# Design review: a minibinder for a bacterial DUF5615 protein

A phenylalanine stands out from a helix of the target, a bacterial DUF5615 domain-containing protein, with a leucine beside it and charged residues on either flank. The starting design, a 94-residue minibinder, lays two helices across this surface. All structures and effects on binding described here come from computational prediction, not from laboratory measurement.

Target sequence: MKLLFDENISSKLVKFILDDFPESSHIDYLKMQGTTDLNIWEYAKKYGYTIVSKDNDFRQRIFLFGPPPKVIWLSVGNGGTKVIKALLLKRTIEIKKFLEDPTEGLLVLER

Starting binder: QRRFRSLTREEEEAIAQVGARALARAVASGASEAEIERIIEVALESGSEAIVKANPPAEARSRRGRRLIRRALRYIRRLLLRALRRIRRRARAQ

Structure prediction before any mutation:
């Protein structure tokens, strides 16, 4: 159960969640900077990633096309890396349950 | 002359189904009322954005375009609120 962080989330976050979500990655680590959201979507689907994003486009795609891939959408407003880190660490058990359930597609994490 | 492209009934129901599943998870997890309201809001925003993107900006901003968007969102909202009521009823009954 692995997370893929979108480019507008700091790649430094990955190391803080690897204990709970091994094999998680970031667009920058995969050398996919500047690629299309469709390419990220198809990559995540193919390799079993759950997309973590605060971007409206992946939110829109999960509603229109459904899983896979799953999407964790962060409702954090202007919250920066510190806010996102705290939210993910606080909600780790909920995220694990979401990832384990094959019927799930969307998790909204409100700060 | 291009026709205004709104959501089909099937697309409206698909959006509502994704939203209802997210609501069921949120209620089961003890999510706040703010988080539950946010799920409904983002489902409606996603429906609105899909219609806006499918049309020229002038058509989407027109009186007719805004009316058709509002109609689609009203249907999705009704489906989501009905689902939420059912989910909460089941949670209380155990």
């Amino acid at each position: 159960m692995k997370l893929l962080f979108d480019e507008n989330i700091s790649s430094k976050l990955v190391k803080f969640i690897l204990d709970d979500f091994p094999e998680s990655s970031h667009i920058d680590y995969l050398k996919m900077q500047g690629t299309t959201d469709l390419n990220i979507w198809e990559y995540a689907k193919k390799y079993g990633y759950t997309i973590v994003s605060k971007d409206n486009d992946f939110r829109q795609r999960i509603f229109l096309f459904g899983p896979p891939p799953k999407v964790i959408w962060l409702s954090v407003g202007n919250g920066g890396t510190k806010v996102i880190k705290a939210l993910l660490l606080k909600r780790t058990i909920e995220i694990k349950k979401f990832l384990e359930d094959p019927t799930e597609g969307l998790l909204v994490l409100e700060r | 002359q291009r026709r205004f492209r709104s959501l089909t009934r099937e697309e409206e129901e698909a959006i509502a189904q994704v939203g209802a599943r997210a609501l069921a998870r949120a209620v089961a997890s003890g999510a706040s009322e703010a988080e539950i309201e946010r799920i409904i809001e983002v489902a409606l925003e996603s429906g609105s954005e899909a219609i806006v993107k499918a049309n020229p900006p002038a058509e989407a901003r027109s009186r007719r375009g805004r009316r058709l968007i509002r109609r689609a969102l009203r249907y999705i909202r009704r489906l989501l609120l009905r689902a939420l009521r059912r989910i909460r009823r089941r949670a209380r009954a155990q």

That phenylalanine is target Phe63, and its neighbour is Leu64. Binder Ile15 and Val18 meet the ring from helix 1, and Val42, Ala43 and Ser46 meet it from helix 2. Each step mutates the template, meaning the best binder design so far, and is compared with it.

## 1. p.Glu35Asp

Binder Glu35, on helix 2, forms a salt bridge with target Arg91 and rests against Glu110, hydrogen bonding to its backbone. With aspartate here, predicted binding is far worse than the template's. The variant has no reliable pose, but aspartate keeps the charge and is one carbon shorter, so lost reach is a plausible cause. The template stays.

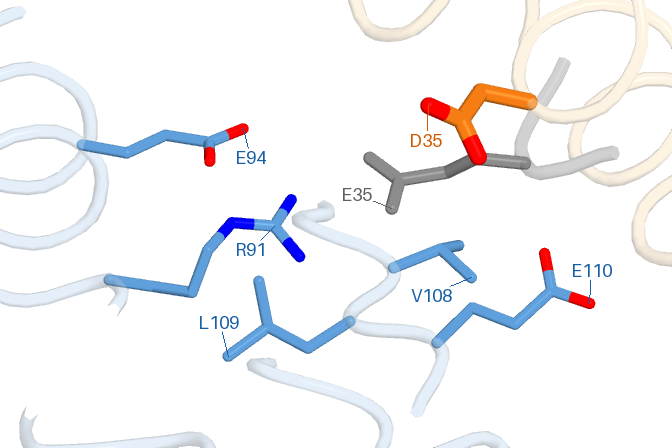
Binder p.Glu35Asp near target Arg91, Glu94, Val108, Leu109 and Glu110, with the old side chain gray, the new one orange and target residues blue. The close-ups each come from a single predicted structure, whose polar contacts are dashed; only those that persist from model to model count as bonds in the text.

## 2. p.Glu49Leu

Further along helix 2, binder Glu49 pairs with target Arg59. The predicted effect of leucine on binding is negative, and it is dropped. Leu49 lies against target Gln60, while binder Arg38 stops packing against target Glu110. The new nonpolar contact probably cannot repay the lost salt bridge.

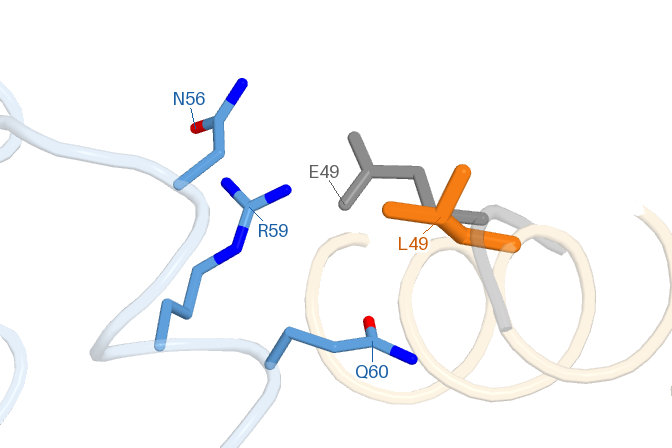
Binder p.Glu49Leu with target Asn56, Arg59 and Gln60.

## 3. p.Glu45Asn

Binder Glu45, one helical turn from Glu49, also forms a salt bridge with target Arg59. Benchmarked against the template, the asparagine variant ranks far lower for predicted binding and is set aside. Its placement on the target is uncertain. Removing a negative charge near that arginine may be what costs it.

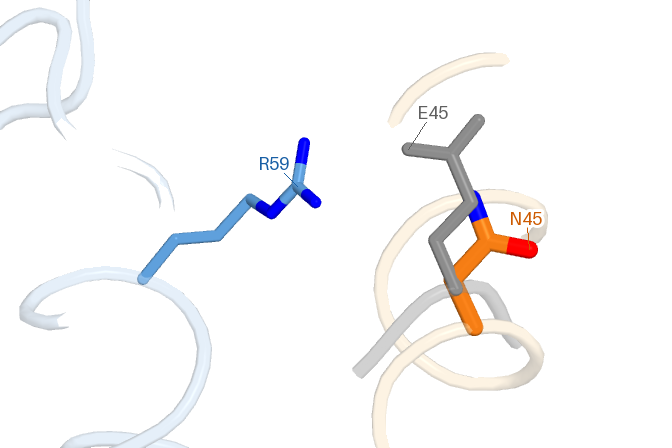
Binder p.Glu45Asn beside target Arg59.

## 4. p.Lys53Tyr

Binder Lys53, on helix 2, makes a salt bridge to target Asp57 and a hydrogen bond to Gln60. On this prediction, tyrosine would make binding much weaker, so lysine stays. No dependable complex emerges, but a bulky, neutral ring presumably cannot replace a flexible cation opposite the aspartate.

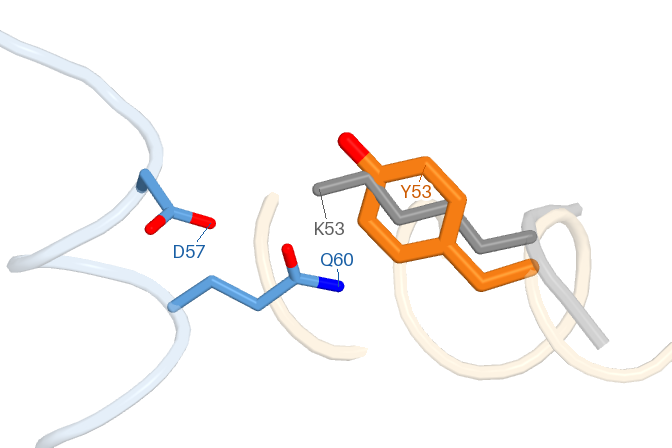
Binder p.Lys53Tyr, laid onto the earlier design's pose, with target Asp57 and Gln60.

## 5. p.Arg21Leu

From helix 1, binder Arg21 reaches a target loop, pairing with Asp101 and Glu104 and hydrogen bonding to Thr103. Against the template, the leucine variant is computed to bind far worse and is not kept. Its contacts cannot be assigned with confidence. A short hydrocarbon side chain likely has little to offer this acidic loop.

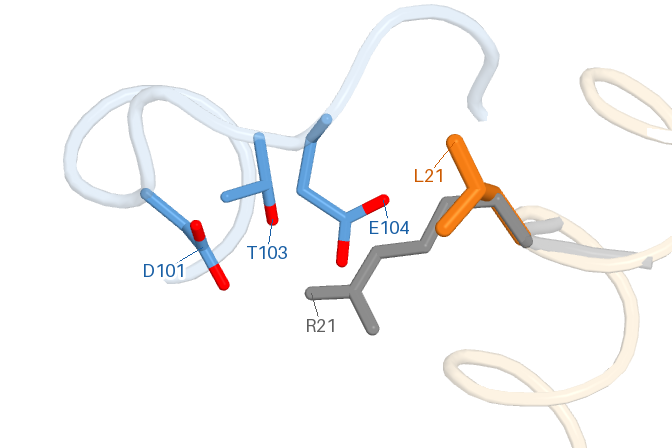
Binder p.Arg21Leu, overlaid on the earlier design's pose, with target Asp101, Thr103 and Glu104.

## 6. p.Ala22Tyr

Binder Ala22, on helix 1, only grazes target Leu106. The modelled effect of tyrosine on binding is strongly negative, and alanine remains. There is no trustworthy pose to inspect. One possibility is crowding, since a light contact need not mean there is room for a ring.

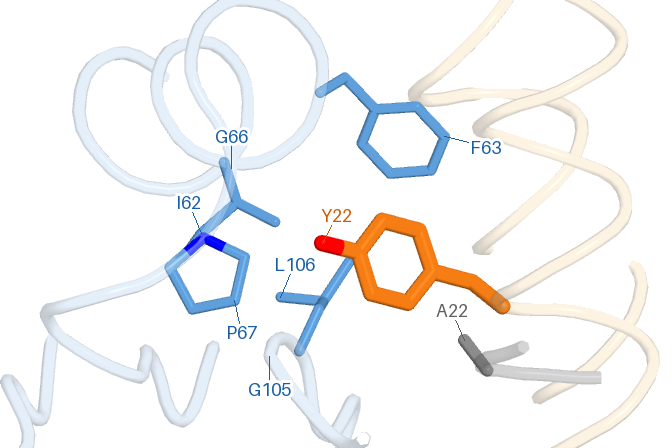
Binder p.Ala22Tyr with target Ile62, Phe63, Gly66, Pro67, Gly105 and Leu106.

## 7. p.Arg38His

Binder Arg38, on helix 2, lies against target Trp73, hydrogen bonds to Ser75 and pairs with Glu110, despite the like charge of target Arg59 nearby. The histidine variant ranks far below the template for predicted binding and is discarded. Its position on the target is unresolved. Shorter and mostly neutral, histidine probably cannot span the same partners.

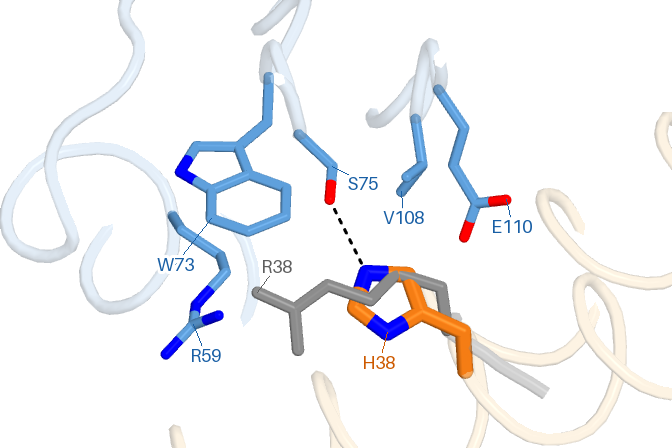
Binder p.Arg38His with target Arg59, Trp73, Ser75, Val108 and Glu110.

## 8. p.Ala14Arg

Binder Ala14, on helix 1, makes only glancing contact with target Phe63. On this prediction, arginine would make binding much stronger, and the variant becomes the template. Arg14 hydrogen bonds to the backbone of target Leu64 and packs against Leu64 and Phe65. Its length seems to serve twice: the aliphatic stem can cover nonpolar side chains while the tip finds a carbonyl at the end of the target helix.

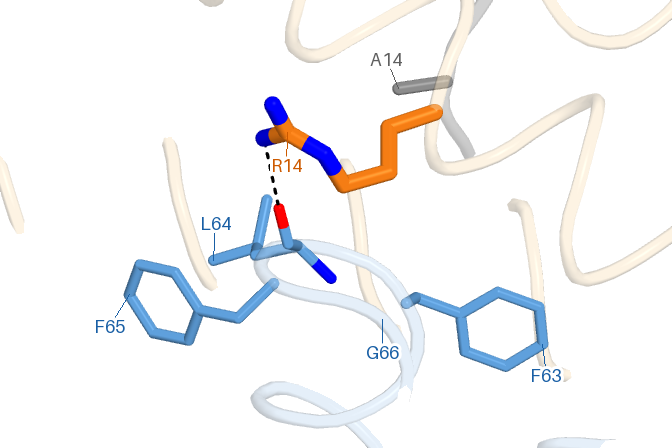
Binder p.Ala14Arg with target Phe63, Leu64, Phe65 and Gly66.

## 9. p.Val42Lys + p.Glu49Trp

On helix 2, binder Val42 sits against target Arg59, Phe63 and Trp73, and binder Glu49 pairs with that same arginine. With both replaced, predicted binding is far worse than the template's, and neither mutation is kept. No credible pose results. Adding a cation and removing an anion near target Arg59 could both hurt, but their effects cannot be separated.

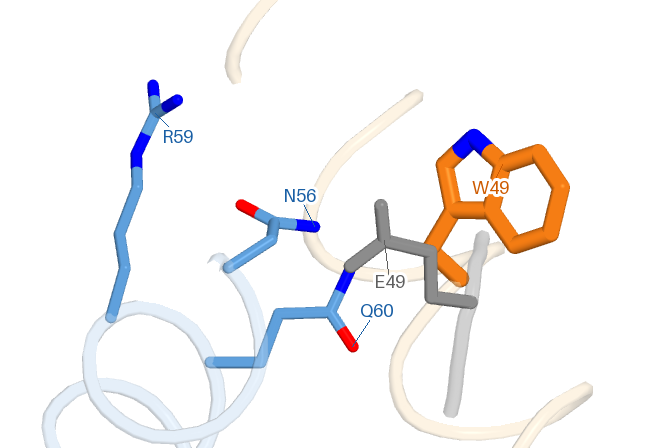
Binder p.Glu49Trp with target Asn56, Arg59 and Gln60.

## 10. p.Ala50Ile

Binder Ala50, on helix 2, touches target Leu64. The predicted effect of isoleucine on binding is positive, and it joins Arg14 in the template. Ile50 contacts both target Gln60 and Leu64, suggesting that the larger side chain fills spare room.

Other contacts shift too. Binder Glu11 takes over from Ile15 against target Leu64, binder Glu49 gains packing and a hydrogen bond with target Gln60, and binder Arg38 leaves target Trp73.

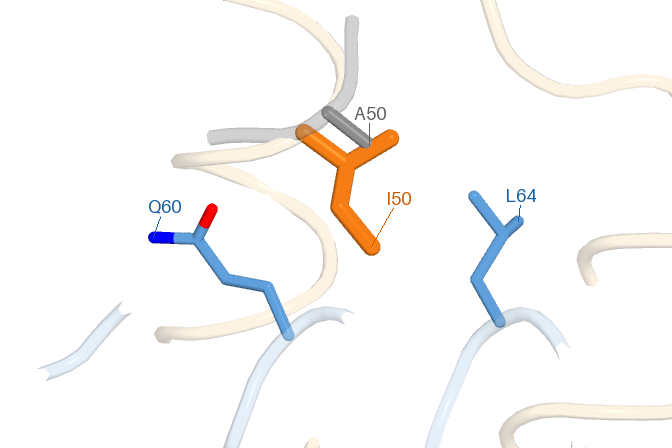
Binder p.Ala50Ile with target Gln60 and Leu64.

## 11. p.Glu11Asp

Binder Glu11, on helix 1, now leans on target Leu64. Benchmarked against the template, the aspartate variant ranks about equally for predicted binding. Asp11 still reaches the leucine, which may be why the shortening matters little. The template keeps glutamate.

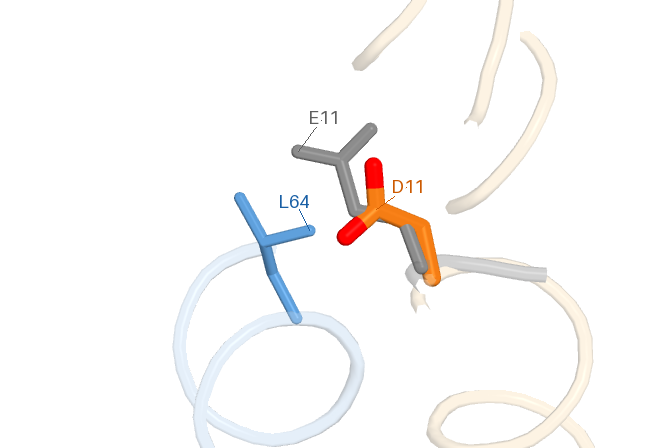
Binder p.Glu11Asp beside target Leu64.

## 12. p.Arg14Val

In the template, binder Arg14 hydrogen bonds to the backbone of target Leu64 and rests on Phe65. Valine is predicted to make binding weaker, so arginine stays. Val14 merely brushes target residues Phe63 to Gly66. Binder Ser46 also loses contact with target Gln60, and binder Glu49 loses a hydrogen bond to target Asn56. Like alanine, valine lacks the reach and side-chain hydrogen-bond donor that this position appears to reward.

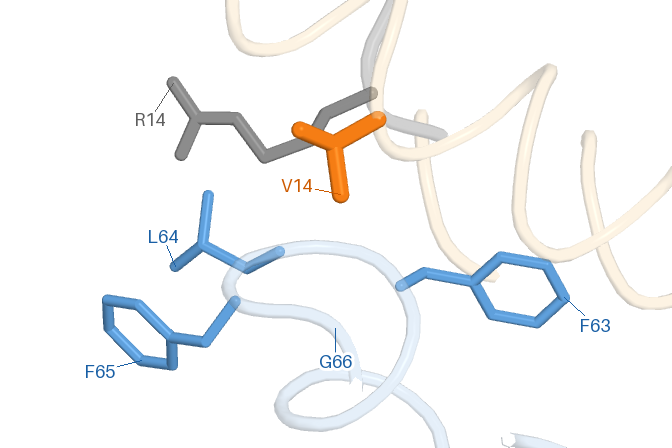
Binder p.Arg14Val with target Phe63, Leu64, Phe65 and Gly66.

## 13. p.Glu45Asp

This mutation shortens binder Glu45, a salt-bridge partner of target Arg59. Predicted binding is roughly equivalent to that of the template, which is retained. Asp45 hardly reaches the arginine, and binder Glu49 loses its hydrogen bond to target Asn56. Similarly sized asparagine fares far worse in step 3, albeit on an earlier template, so negative charge may matter more here than a direct bridge.

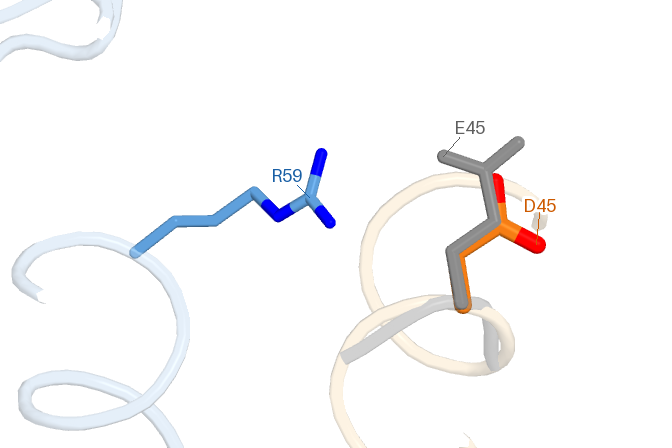
Binder p.Glu45Asp beside target Arg59.

## 14. p.Glu35Arg + p.Ala54Phe

These positions lie far apart on helix 2. Binder Glu35 pairs with target Arg91, while binder Ala54 has no consistent target contact. The computed effect of the pair on binding is positive, and both enter the template.

Arg35 forms salt bridges with target Glu94 and Glu110, although it lies near the positive Arg91, and Phe54 settles against target Leu64. Three contacts lapse: binder Arg38's bridge to target Glu110, binder Ser46's packing with target Gln60, and binder Glu49's hydrogen bond to target Asn56. The new charge pairs, the added nonpolar cover or both could explain the gain, as neither mutation is tested alone.

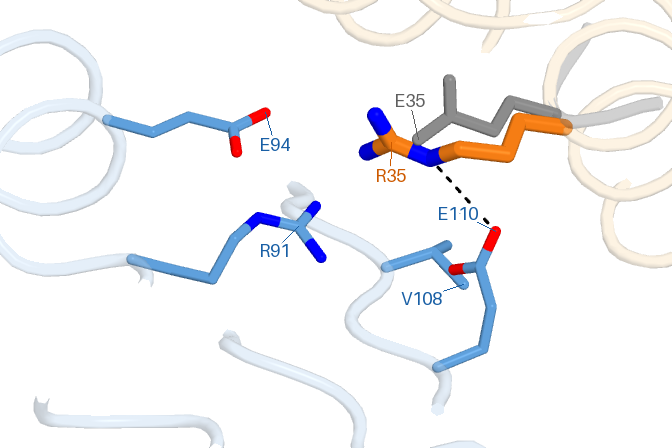
Binder p.Glu35Arg with target Arg91, Glu94, Val108 and Glu110.

## 15. p.Val18Ser

Binder Val18, on helix 1, presses against target Phe63. The serine variant ranks far lower than the template for predicted binding and is dropped. Ser18 still touches Phe63 and adds a hydrogen bond to its backbone, but binder Arg21 loses its packing with target Thr103 and Glu104, and binder Phe54 comes off target Leu64. One hydrogen bond apparently does not compensate for putting a small polar group beside the ring.

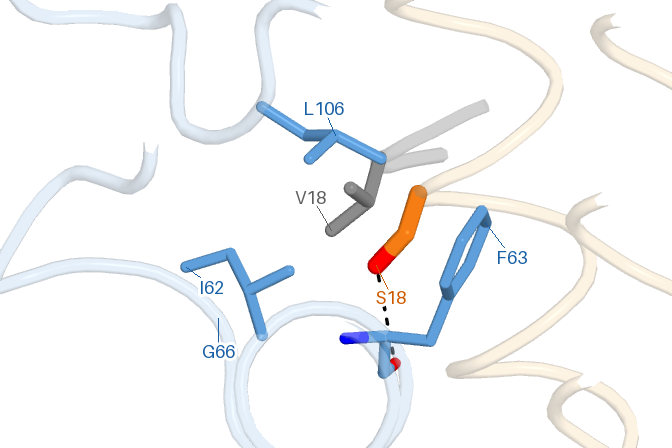
Binder p.Val18Ser with target Ile62, Phe63, Gly66 and Leu106.

## 16. p.Val42Arg

Binder Val42 contacts target Arg59 and Phe63 in the current template. On this prediction, arginine would make binding much weaker, so valine stays. Arg42 trades both contacts for a salt bridge with target Glu110. Elsewhere, binder Arg14 gains contacts with target Phe63 and Gly66, while binder Arg25 loses packing with target Lys97 and Glu104. Consistent with step 9, the position seems to need compact nonpolar packing more than a long cation.

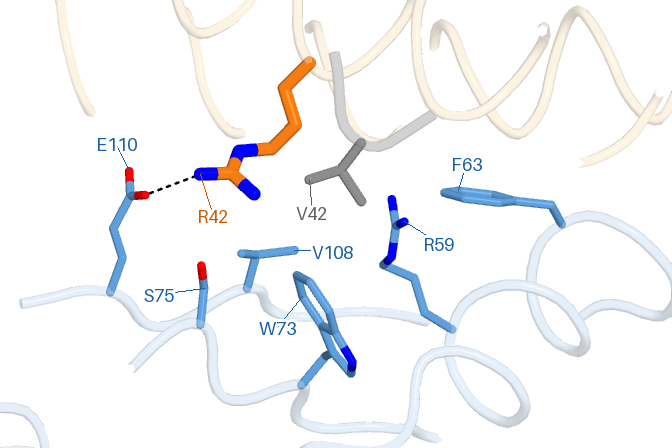
Binder p.Val42Arg with target Arg59, Phe63, Trp73, Ser75, Val108 and Glu110.

## 17. p.Glu12Gln + p.Lys53Arg

Binder Glu12, on helix 1, makes no lasting target contact, whereas binder Lys53 engages target Asp57 and Gln60. Against the template, predicted binding is about the same, and neither mutation is carried forward. Gln12 also stays off the interface. Arg53 keeps the salt bridge and hydrogen bond, though not the packing against Gln60, which suggests that either long cation can serve.

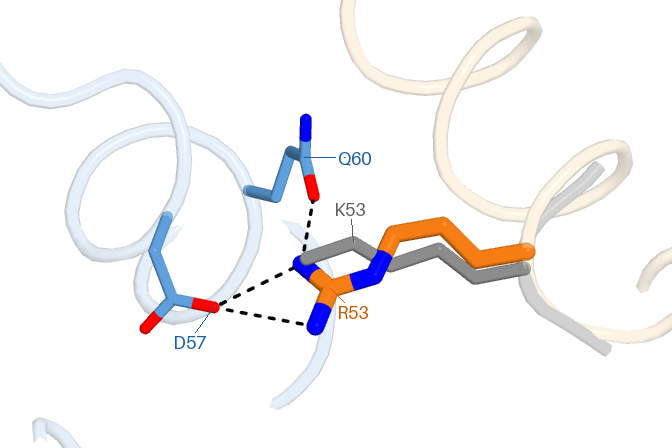
Binder p.Lys53Arg with target Asp57 and Gln60.

## 18. p.Ser29Pro

Binder Ser29, late in helix 1, rests against target Glu94. The predicted effect of proline on binding is strongly negative, and serine is retained. Pro29 holds no stable target contact, and binder Arg21 loses its packing with target Thr103 and Glu104. Proline lacks the backbone amide hydrogen that a helix uses, so it may distort this end of helix 1.

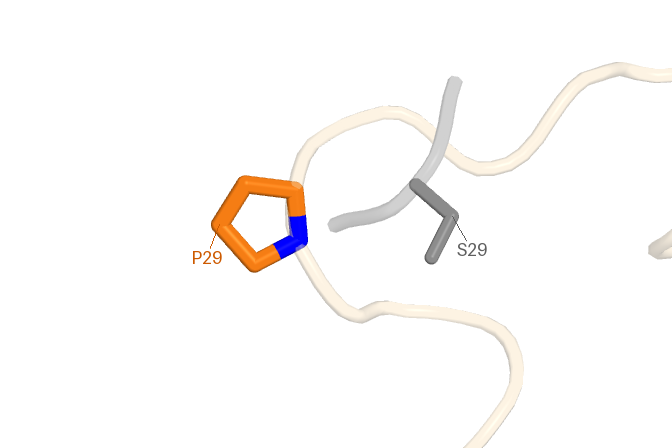
Binder p.Ser29Pro, with the old binder laid onto the new pose and no target residue close enough to draw.

## The top-ranked design

The best design is the template from step 14, carrying p.Ala14Arg + p.Glu35Arg + p.Ala50Ile + p.Ala54Phe. It ranks far above the start for predicted binding, and its interface is modelled with confidence.

Final binder: QRRFRSLTREEEERIAQVGARALARAVASGASEARIERIIEVALESGSEIIVKFNPPAEARSRRGRRLIRRALRYIRRLLLRALRRIRRRARAQ

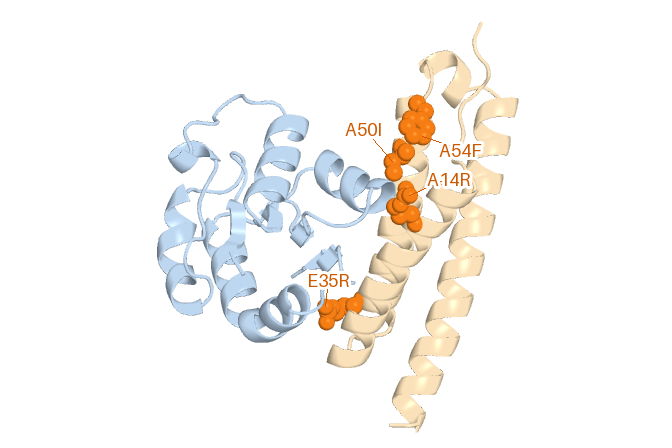
The whole final complex, with the target pale blue, the binder pale orange and side chains that differ from the start as orange spheres.

## What this target wants from a binder

The predictions favor nonpolar cover over target Phe63 and Leu64. Binder Ile15, Val18, Val42, Ala43 and Ser46 surround the phenylalanine, with valine preferred to the polar or charged replacements tried at 18 and 42. Isoleucine at binder position 50 covers the leucine, as does Phe54, whose separate contribution is unknown. Arginine at 14, long enough to hydrogen bond to the target backbone, gives the clearest predicted gain.

Around this core, the predictions favor complementary charge. That means acids at binder positions 45 and 49 near target Arg59, lysine or arginine at 53 opposite target Asp57, and arginine at 21 facing the acidic loop. Arginine is also preferred at 38, where it reaches target Ser75. Binder position 35 appears to need length more than a particular charge, while 11 and 12 tolerate conservative changes.

The changes to avoid, on these predictions, are shortening binder residues 21, 35 or 38, neutralizing 45, 49 or 53, and introducing serine at 18, a bulky ring at 22, proline at 29 or a long cation at 42. A new hydrogen bond or salt bridge is not favored when it costs nonpolar cover on target Phe63.